# Reading the interface of a minibinder for a Senna tora protein

The starting design is a 78-residue minibinder that rests its first and third helices against a putative ribonuclease H-like domain-containing protein from Senna tora.

Target sequence: MELEVAEPPECGSLKFNVDGSCWRHNNSISCGGVLRDSDGRWITGFVRRMGKGNSLTAEMWAIYSSLQIAWDNRLKDIIIETDSLLAITLIKDGVDRFHPLKPLVSAICNLADRIGNINFTHSFREGNRVANALASSGHCMDFGLYSLDIPPSSCILLVEDDIRGVLFPRGFAG

Starting binder sequence: SLEELFEKFSEDFGDGPVNPYTISPEERKELIRRFRENEKEIEEYLKEGSGPDADFAREQLKFVKKYIKVFEEEDKKQ

Predicted complex (target, then binder):
Amino acid sequence: MELEVAEPPECGSLKFNVDGSCWRHNNSISCGGVLRDSDGRWITGFVRRMGKGNSLTAEMWAIYSSLQIAWDNRLKDIIIETDSLLAITLIKDGVDRFHPLKPLVSAICNLADRIGNINFTHSFREGNRVANALASSGHCMDFGLYSLDIPPSSCILLVEDDIRGVLFPRGFAG
Amino acid sequence: SLEELFEKFSEDFGDGPVNPYTISPEERKELIRRFRENEKEIEEYLKEGSGPDADFAREQLKFVKKYIKVFEEEDKKQ
């Protein structure tokens, strides 16, 4: 049975929930993510607008962008959580040398190795609502990576719901 | 920007491998030209780039160079 809210990381660990978004009518892709501590508190977040692609490409950009932010902030021991099992599989198993995502998968693997102790995990969509909202919001932005030191108004209630899930686990969310 | 660089890369490579053996010599030569343009754009980005984004661009460059090599080898058999 899925929880209504995102699950927090183990005590002392940081969790980066990430998601990609693709508009099928014009193939616009964007992504977003939220880094939180074991109490579910917001540390940082991002939105990134990219050009055109597909859903898998957006998911991979989300993962890469989270690692870039982790690197820039000198963080380690991070859980990267996504609702894309395919993205996790491709990162773990690698892709053929001419696969279109080969450069991006390689960049992810190399950066994760340099940061150290990166774990990739899967969440169901309902457990990734903040990241989903952030990713969706990027389609209207100019290209680029936008760091978010505080939760934007569009996701404050979702963040607060996730924190309440930390305080009152199992069955409380209803 | 890295996003713009990757978008140009995706225009050439995003639909998956192009088989150099099944296209006309004229099409192959045009694709080699486009791949070399992509290569130059990546190299220009790398003149000023640093950090993870530069490493990502280097992976794109390695990919493009491998593609060009395969296409040029087939073109020489022409």

Helix 1 of the binder covers the target's W61, while helix 3 stretches from the target's Y64 across P103 to the loop bearing F98. Every structure and effect on binding here comes from computation, not experiment. Substituted residues always belong to the binder, and the partners they touch belong to the target.

## 1. F9Y and Y67F

F9 rests on the target's P103, and Y67 on F98. What affinity change should we expect from F9Y with Y67F?

A large predicted decrease, with no reliable bound arrangement. A hydroxyl may be unwelcome at position 9 or needed at 67, but the pair cannot tell us which.

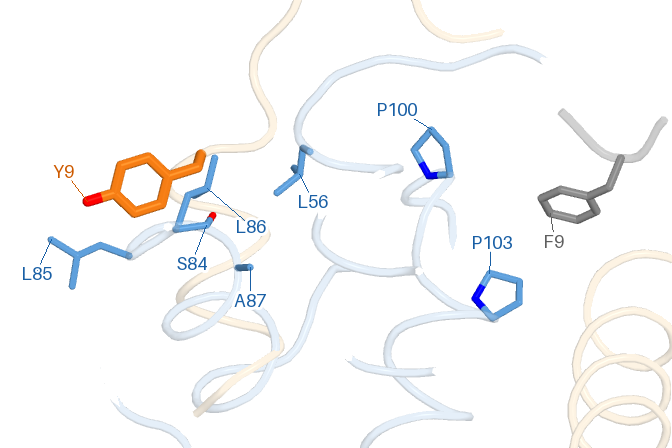
F9Y overlaid on the earlier pose near target P100 and P103, with the old side chain gray, the new one orange and target residues blue. The close-ups each come from a single predicted structure, whose polar contacts are dashed; only those that persist from model to model count as bonds in the text.

## 2. E59R and K66E

E59 touches the target's P103 and S106 and hydrogen-bonds to N110, while K66 grazes F98. Should E59R with K66E bind worse than the running best?

Yes, far worse in the prediction. Neither new residue holds a contact and the binder shifts, losing interactions that include its D55 salt bridge to target R114. The reversed charges may unsettle helix 3.

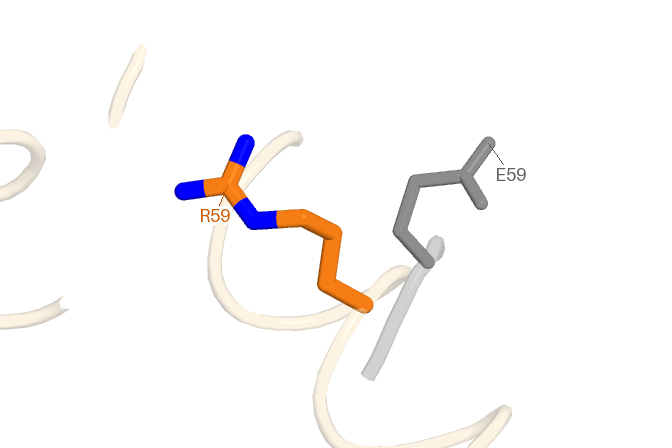
E59R with the old binder overlaid on the new pose, and no target residue near enough to draw.

## 3. E3N and F6K

E3 forms a salt bridge with the target's R48 and touches M50, and F6 lies against T57 and W61. Is E3N with F6K an upgrade?

No, it is a steep predicted downgrade, and the binder finds no convincing placement. Losing the charge pair could hurt, as could putting lysine against a largely nonpolar patch.

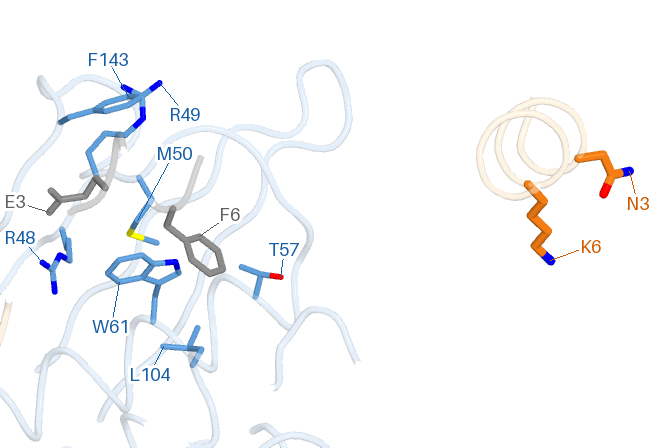
E3N and F6K overlaid on the earlier pose, near target R48, M50, T57 and W61.

## 4. F13D and K66E

F13 only brushes the target's P100, as K66 does F98. Would a design with F13D and K66E outcompete the running best?

No, it is expected to lose badly, and its position is uncertain. Such faint original contacts do not explain this. K66E is shared with design 2, but is never tested alone.

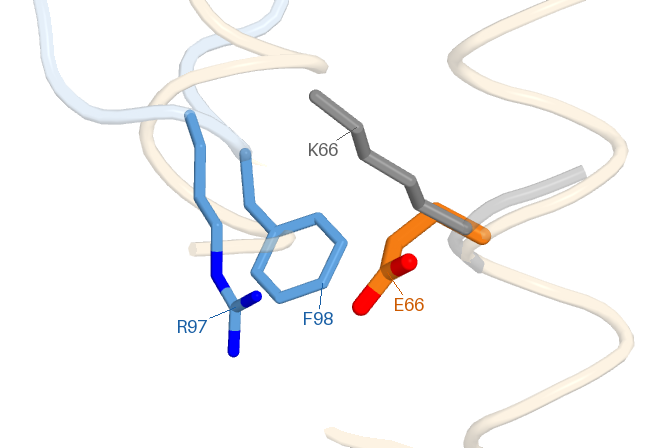
K66E overlaid on the earlier pose, beside target R97 and F98.

## 5. L2F and Q60M

L2 leans on the target's W61, and Q60 on P103. Do L2F and Q60M make a better binder than the running best?

Yes, the model favors it. Both residues keep their partners, while binder P52 gains contact with target Q68 and binder D53 forms a salt bridge with target R48. An aromatic ring plausibly suits tryptophan, and nonpolar methionine suits proline. Both substitutions carry forward.

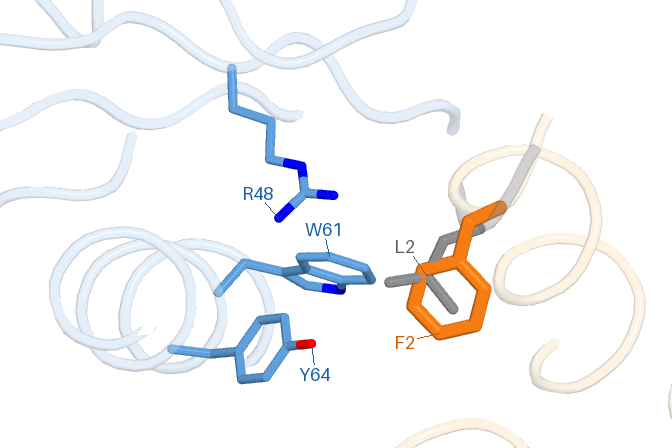
L2F with target R48, W61 and Y64.

## 6. F6I and E59N

F6 covers the target's T57 and W61, and E59 meets P103, S106 and N110. How should affinity change with F6I and E59N?

It is predicted to fall sharply, leaving no trustworthy complex. Branched isoleucine may be a poor replacement for a flat ring, though the shorter asparagine could also contribute.

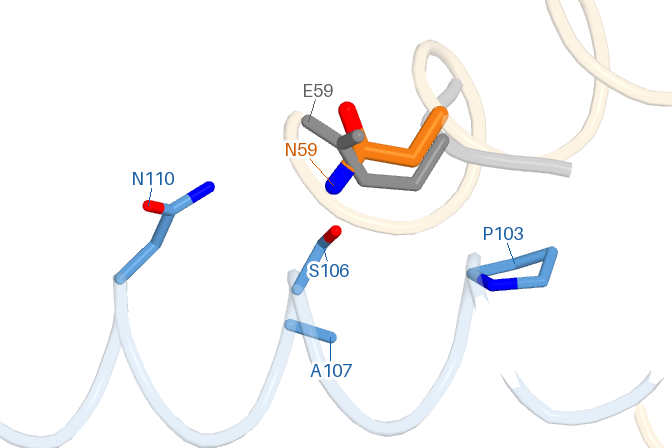
E59N with target P103, S106, A107 and N110.

## 7. F13A and N19Y

F13 now sits against the target's P100, while the binder's loop residue N19 has no regular partner. Should F13A with N19Y bind worse than the running best?

No, it is predicted to bind better. A13 still reaches P100, and Y19 lies against the target's D96 and F98, hydrogen-bonding to D96. This added coverage may outweigh the loss of a hydrogen bond from binder Y67 to the F98 backbone, although alanine may help too. Both substitutions join the running best.

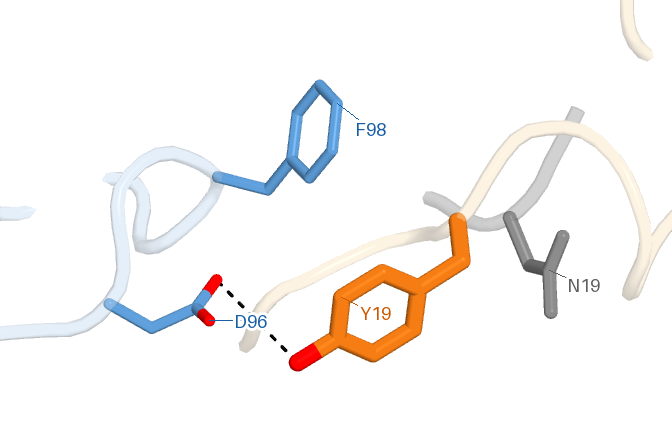
N19Y with target D96 and F98.

## 8. P17A and E59H

P17, in the binder's loop, touches the target's F98 and H99, and E59 bonds to N110. Is P17A with E59H an upgrade?

No, more of a predicted sidegrade, so neither is kept. A17 retains only F98. H59 stays on P103 and S106 and trades the N110 bond for contact with A107, which suggests that the bond is dispensable.

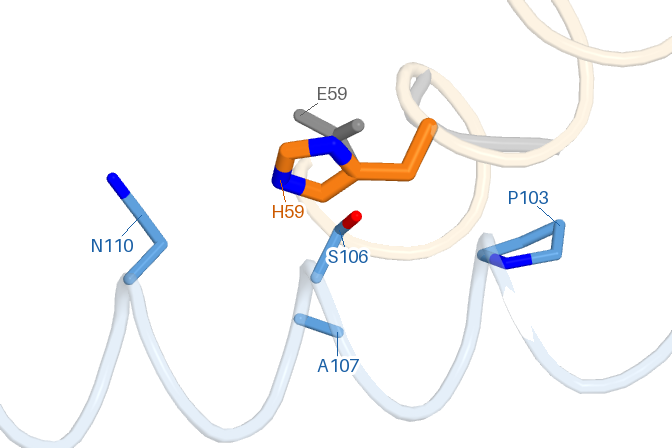
E59H with target P103, S106, A107 and N110.

## 9. F2Y and F9L

In helix 1, F2 meets the target's W61 and F9 meets P103. Would a design with F2Y and F9L outcompete the running best?

No, it is predicted to lose by a wide margin, with no dependable docking. Together with design 1, this hints that position 9 prefers phenylalanine, though the new hydroxyl at position 2 could be responsible.

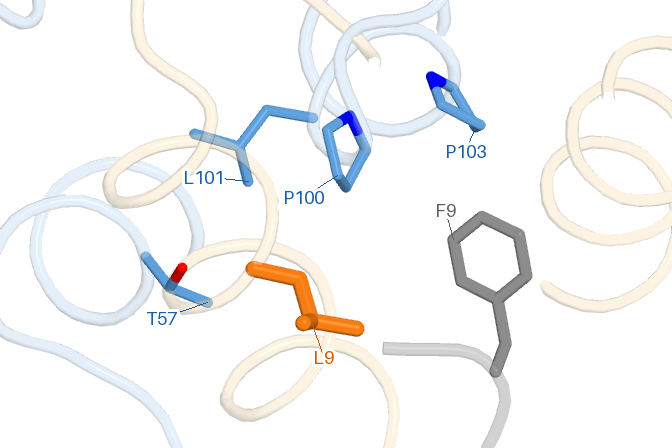
F9L overlaid on the earlier pose, near target T57, P100, L101 and P103.

## 10. A13F and P52H

A13 touches the target's P100. P52, early in helix 3, nestles against Q68, W71 and L111, with a backbone hydrogen bond to Y64. Do A13F and P52H make a better binder?

No, a poorer one by prediction. F13 keeps P100, and H52 gives up Q68 but adds a hydrogen bond to W71. Binder Y67 also regains its bond to target F98. These contacts do not readily explain the decline; perhaps proline's rigidity or alanine's small size matters.

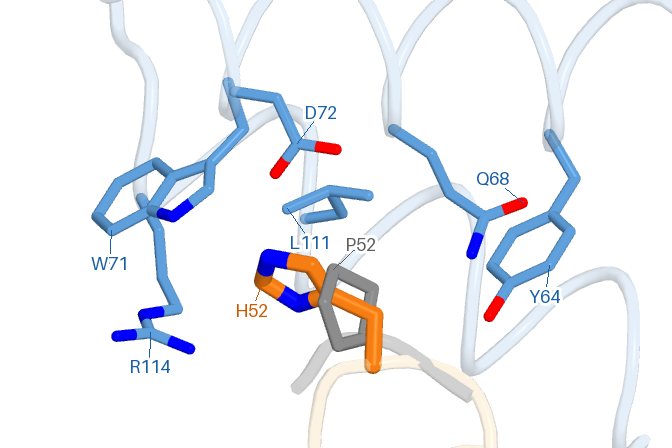
P52H with target Y64, Q68, W71 and L111.

## 11. E4R and P17I

E4 lies on the target's F143, and P17 on F98 and H99. What affinity change is expected from E4R with P17I?

None to speak of is predicted, and the running best stands. R4 keeps F143, I17 adds target D96 as binder Y19 stops leaning on it, and binder D15 hydrogen-bonds to target N54. Both substituted positions appear tolerant.

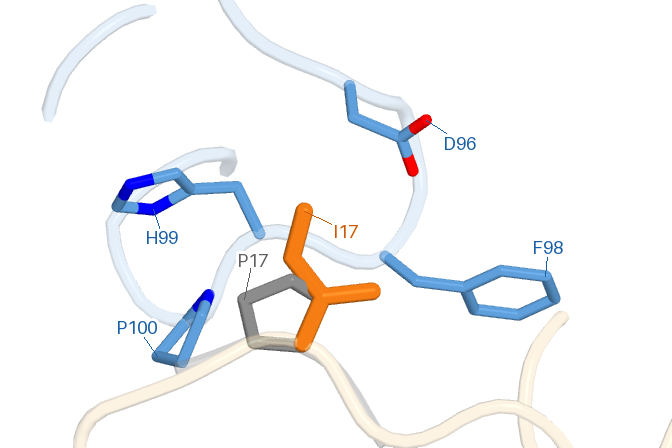
P17I with target D96, F98, H99 and P100.

## 12. F6W and E59Q

F6 sits on the target's T57 and W61, and E59 spans P103, S106 and N110. Should F6W with E59Q bind worse than the running best?

Yes, much worse according to the model, which cannot place it reliably. Since histidine is tolerated at 59 in design 8, suspicion falls on position 6, where tryptophan may be too bulky and isoleucine or lysine a poor fit. None is tested alone.

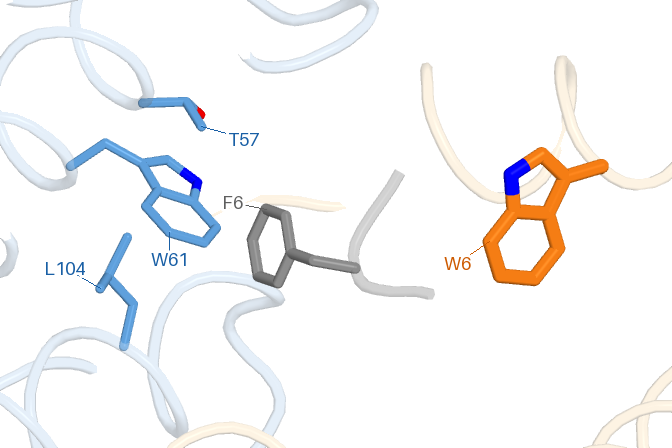
F6W overlaid on the earlier pose, near target T57, W61 and L104.

## 13. E3L and V70A

E3 pairs with the target's R48 and touches M50 and G144, while V70 contacts F98. Is E3L with V70A an upgrade?

No, it is a computed sidegrade and is not kept. L3 settles against M50 and W61, and A70 still reaches F98. Nonpolar contact may compensate for the lost salt bridge, something asparagine in design 3 would struggle to offer.

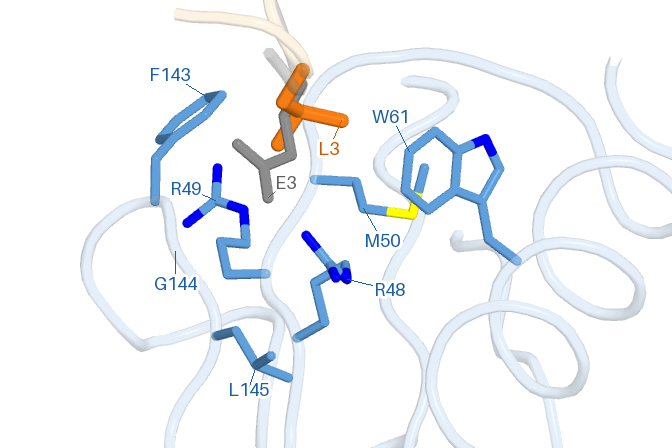
E3L with target R48, M50, W61 and G144.

## 14. G14R and E59K

G14, in the binder's loop, skims the target's P100, and E59 hydrogen-bonds to N110. Would a design with G14R and E59K outcompete the running best?

No, it is expected to lose. R14 remains marginal, and K59 lies along P103, S106, A107 and N110 without the hydrogen bond. As in design 2, positive charge at 59 may suit a target helix carrying K102 and R114 poorly, though losing glycine's flexibility could also matter.

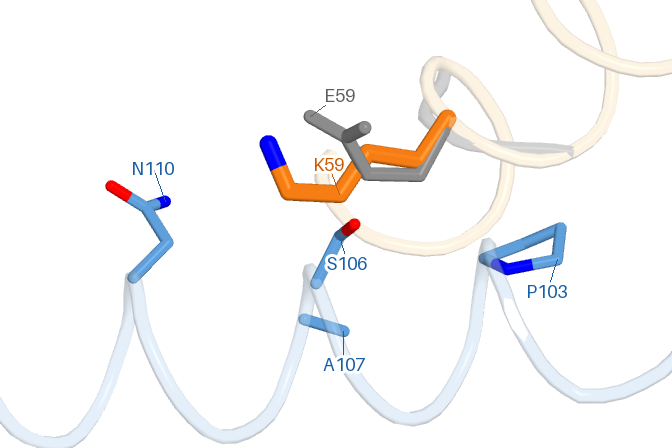
E59K with target P103, S106, A107 and N110.

## 15. E59P and F71M

E59 engages the target's P103, S106 and N110, while F71 hardly reaches F98. Do E59P and F71M make a better binder than the running best?

No, the predicted binding is poorer. P59 keeps only P103, and M71 has no lasting partner. Binder P52 also loses target L111, and binder D53 its hydrogen bond to target Q68, so a proline inside helix 3 may be distorting it.

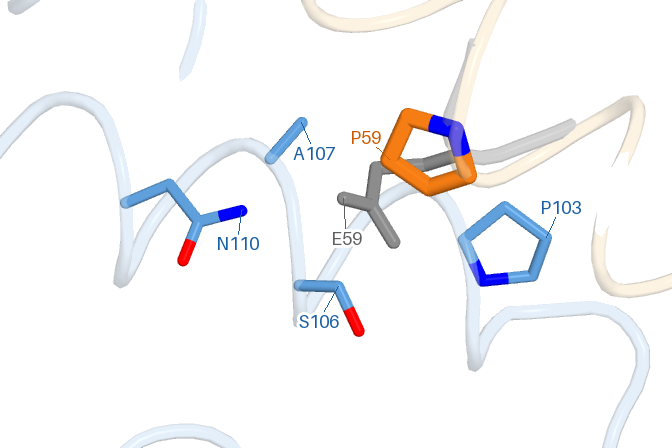
E59P with target P103, S106, A107 and N110.

## What the target wants

The overall best is design 7, which carries L2F, F13A, N19Y and Q60M. It is predicted to bind better than the start, and its interface is modelled with confidence.

Final binder sequence: SFEELFEKFSEDAGDGPVYPYTISPEERKELIRRFRENEKEIEEYLKEGSGPDADFAREMLKFVKKYIKVFEEEDKKQ

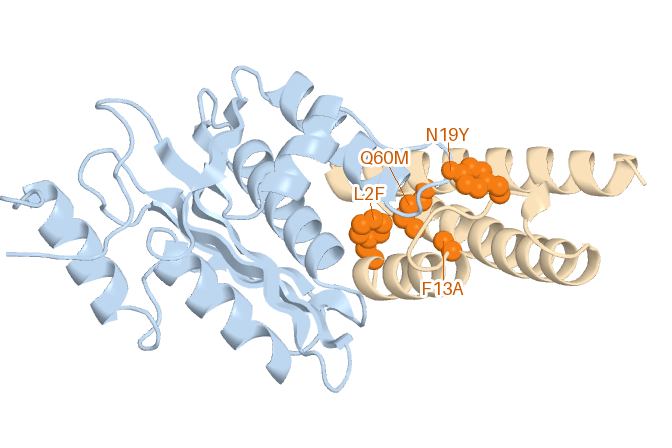
The final complex, with the target pale blue, the binder pale orange and side chains that differ from the start as orange spheres.

The predictions favor nonpolar coverage of the target's W61 and P103, supplied by binder F2, F6, F9, F56 and M60. Binder Y19, F63 and Y67 gather aromatic rings around target F98, with Y19 also bonding to D96, and a small alanine suffices at 13. The binder's acidic E3 and D53 pair with target R48, and its D55 with target R114, although leucine appears acceptable at 3. Binder positions 4, 17 and 70 also show some latitude.

The predictions argue against replacing binder F6, F9 or P52, placing acids at 13 or 66, and putting positive charge or proline at 59. Because every substitution comes with a companion, these preferences remain inferences, and the roles of binder D53, D55, F56 and F63 rest on modelled contacts alone.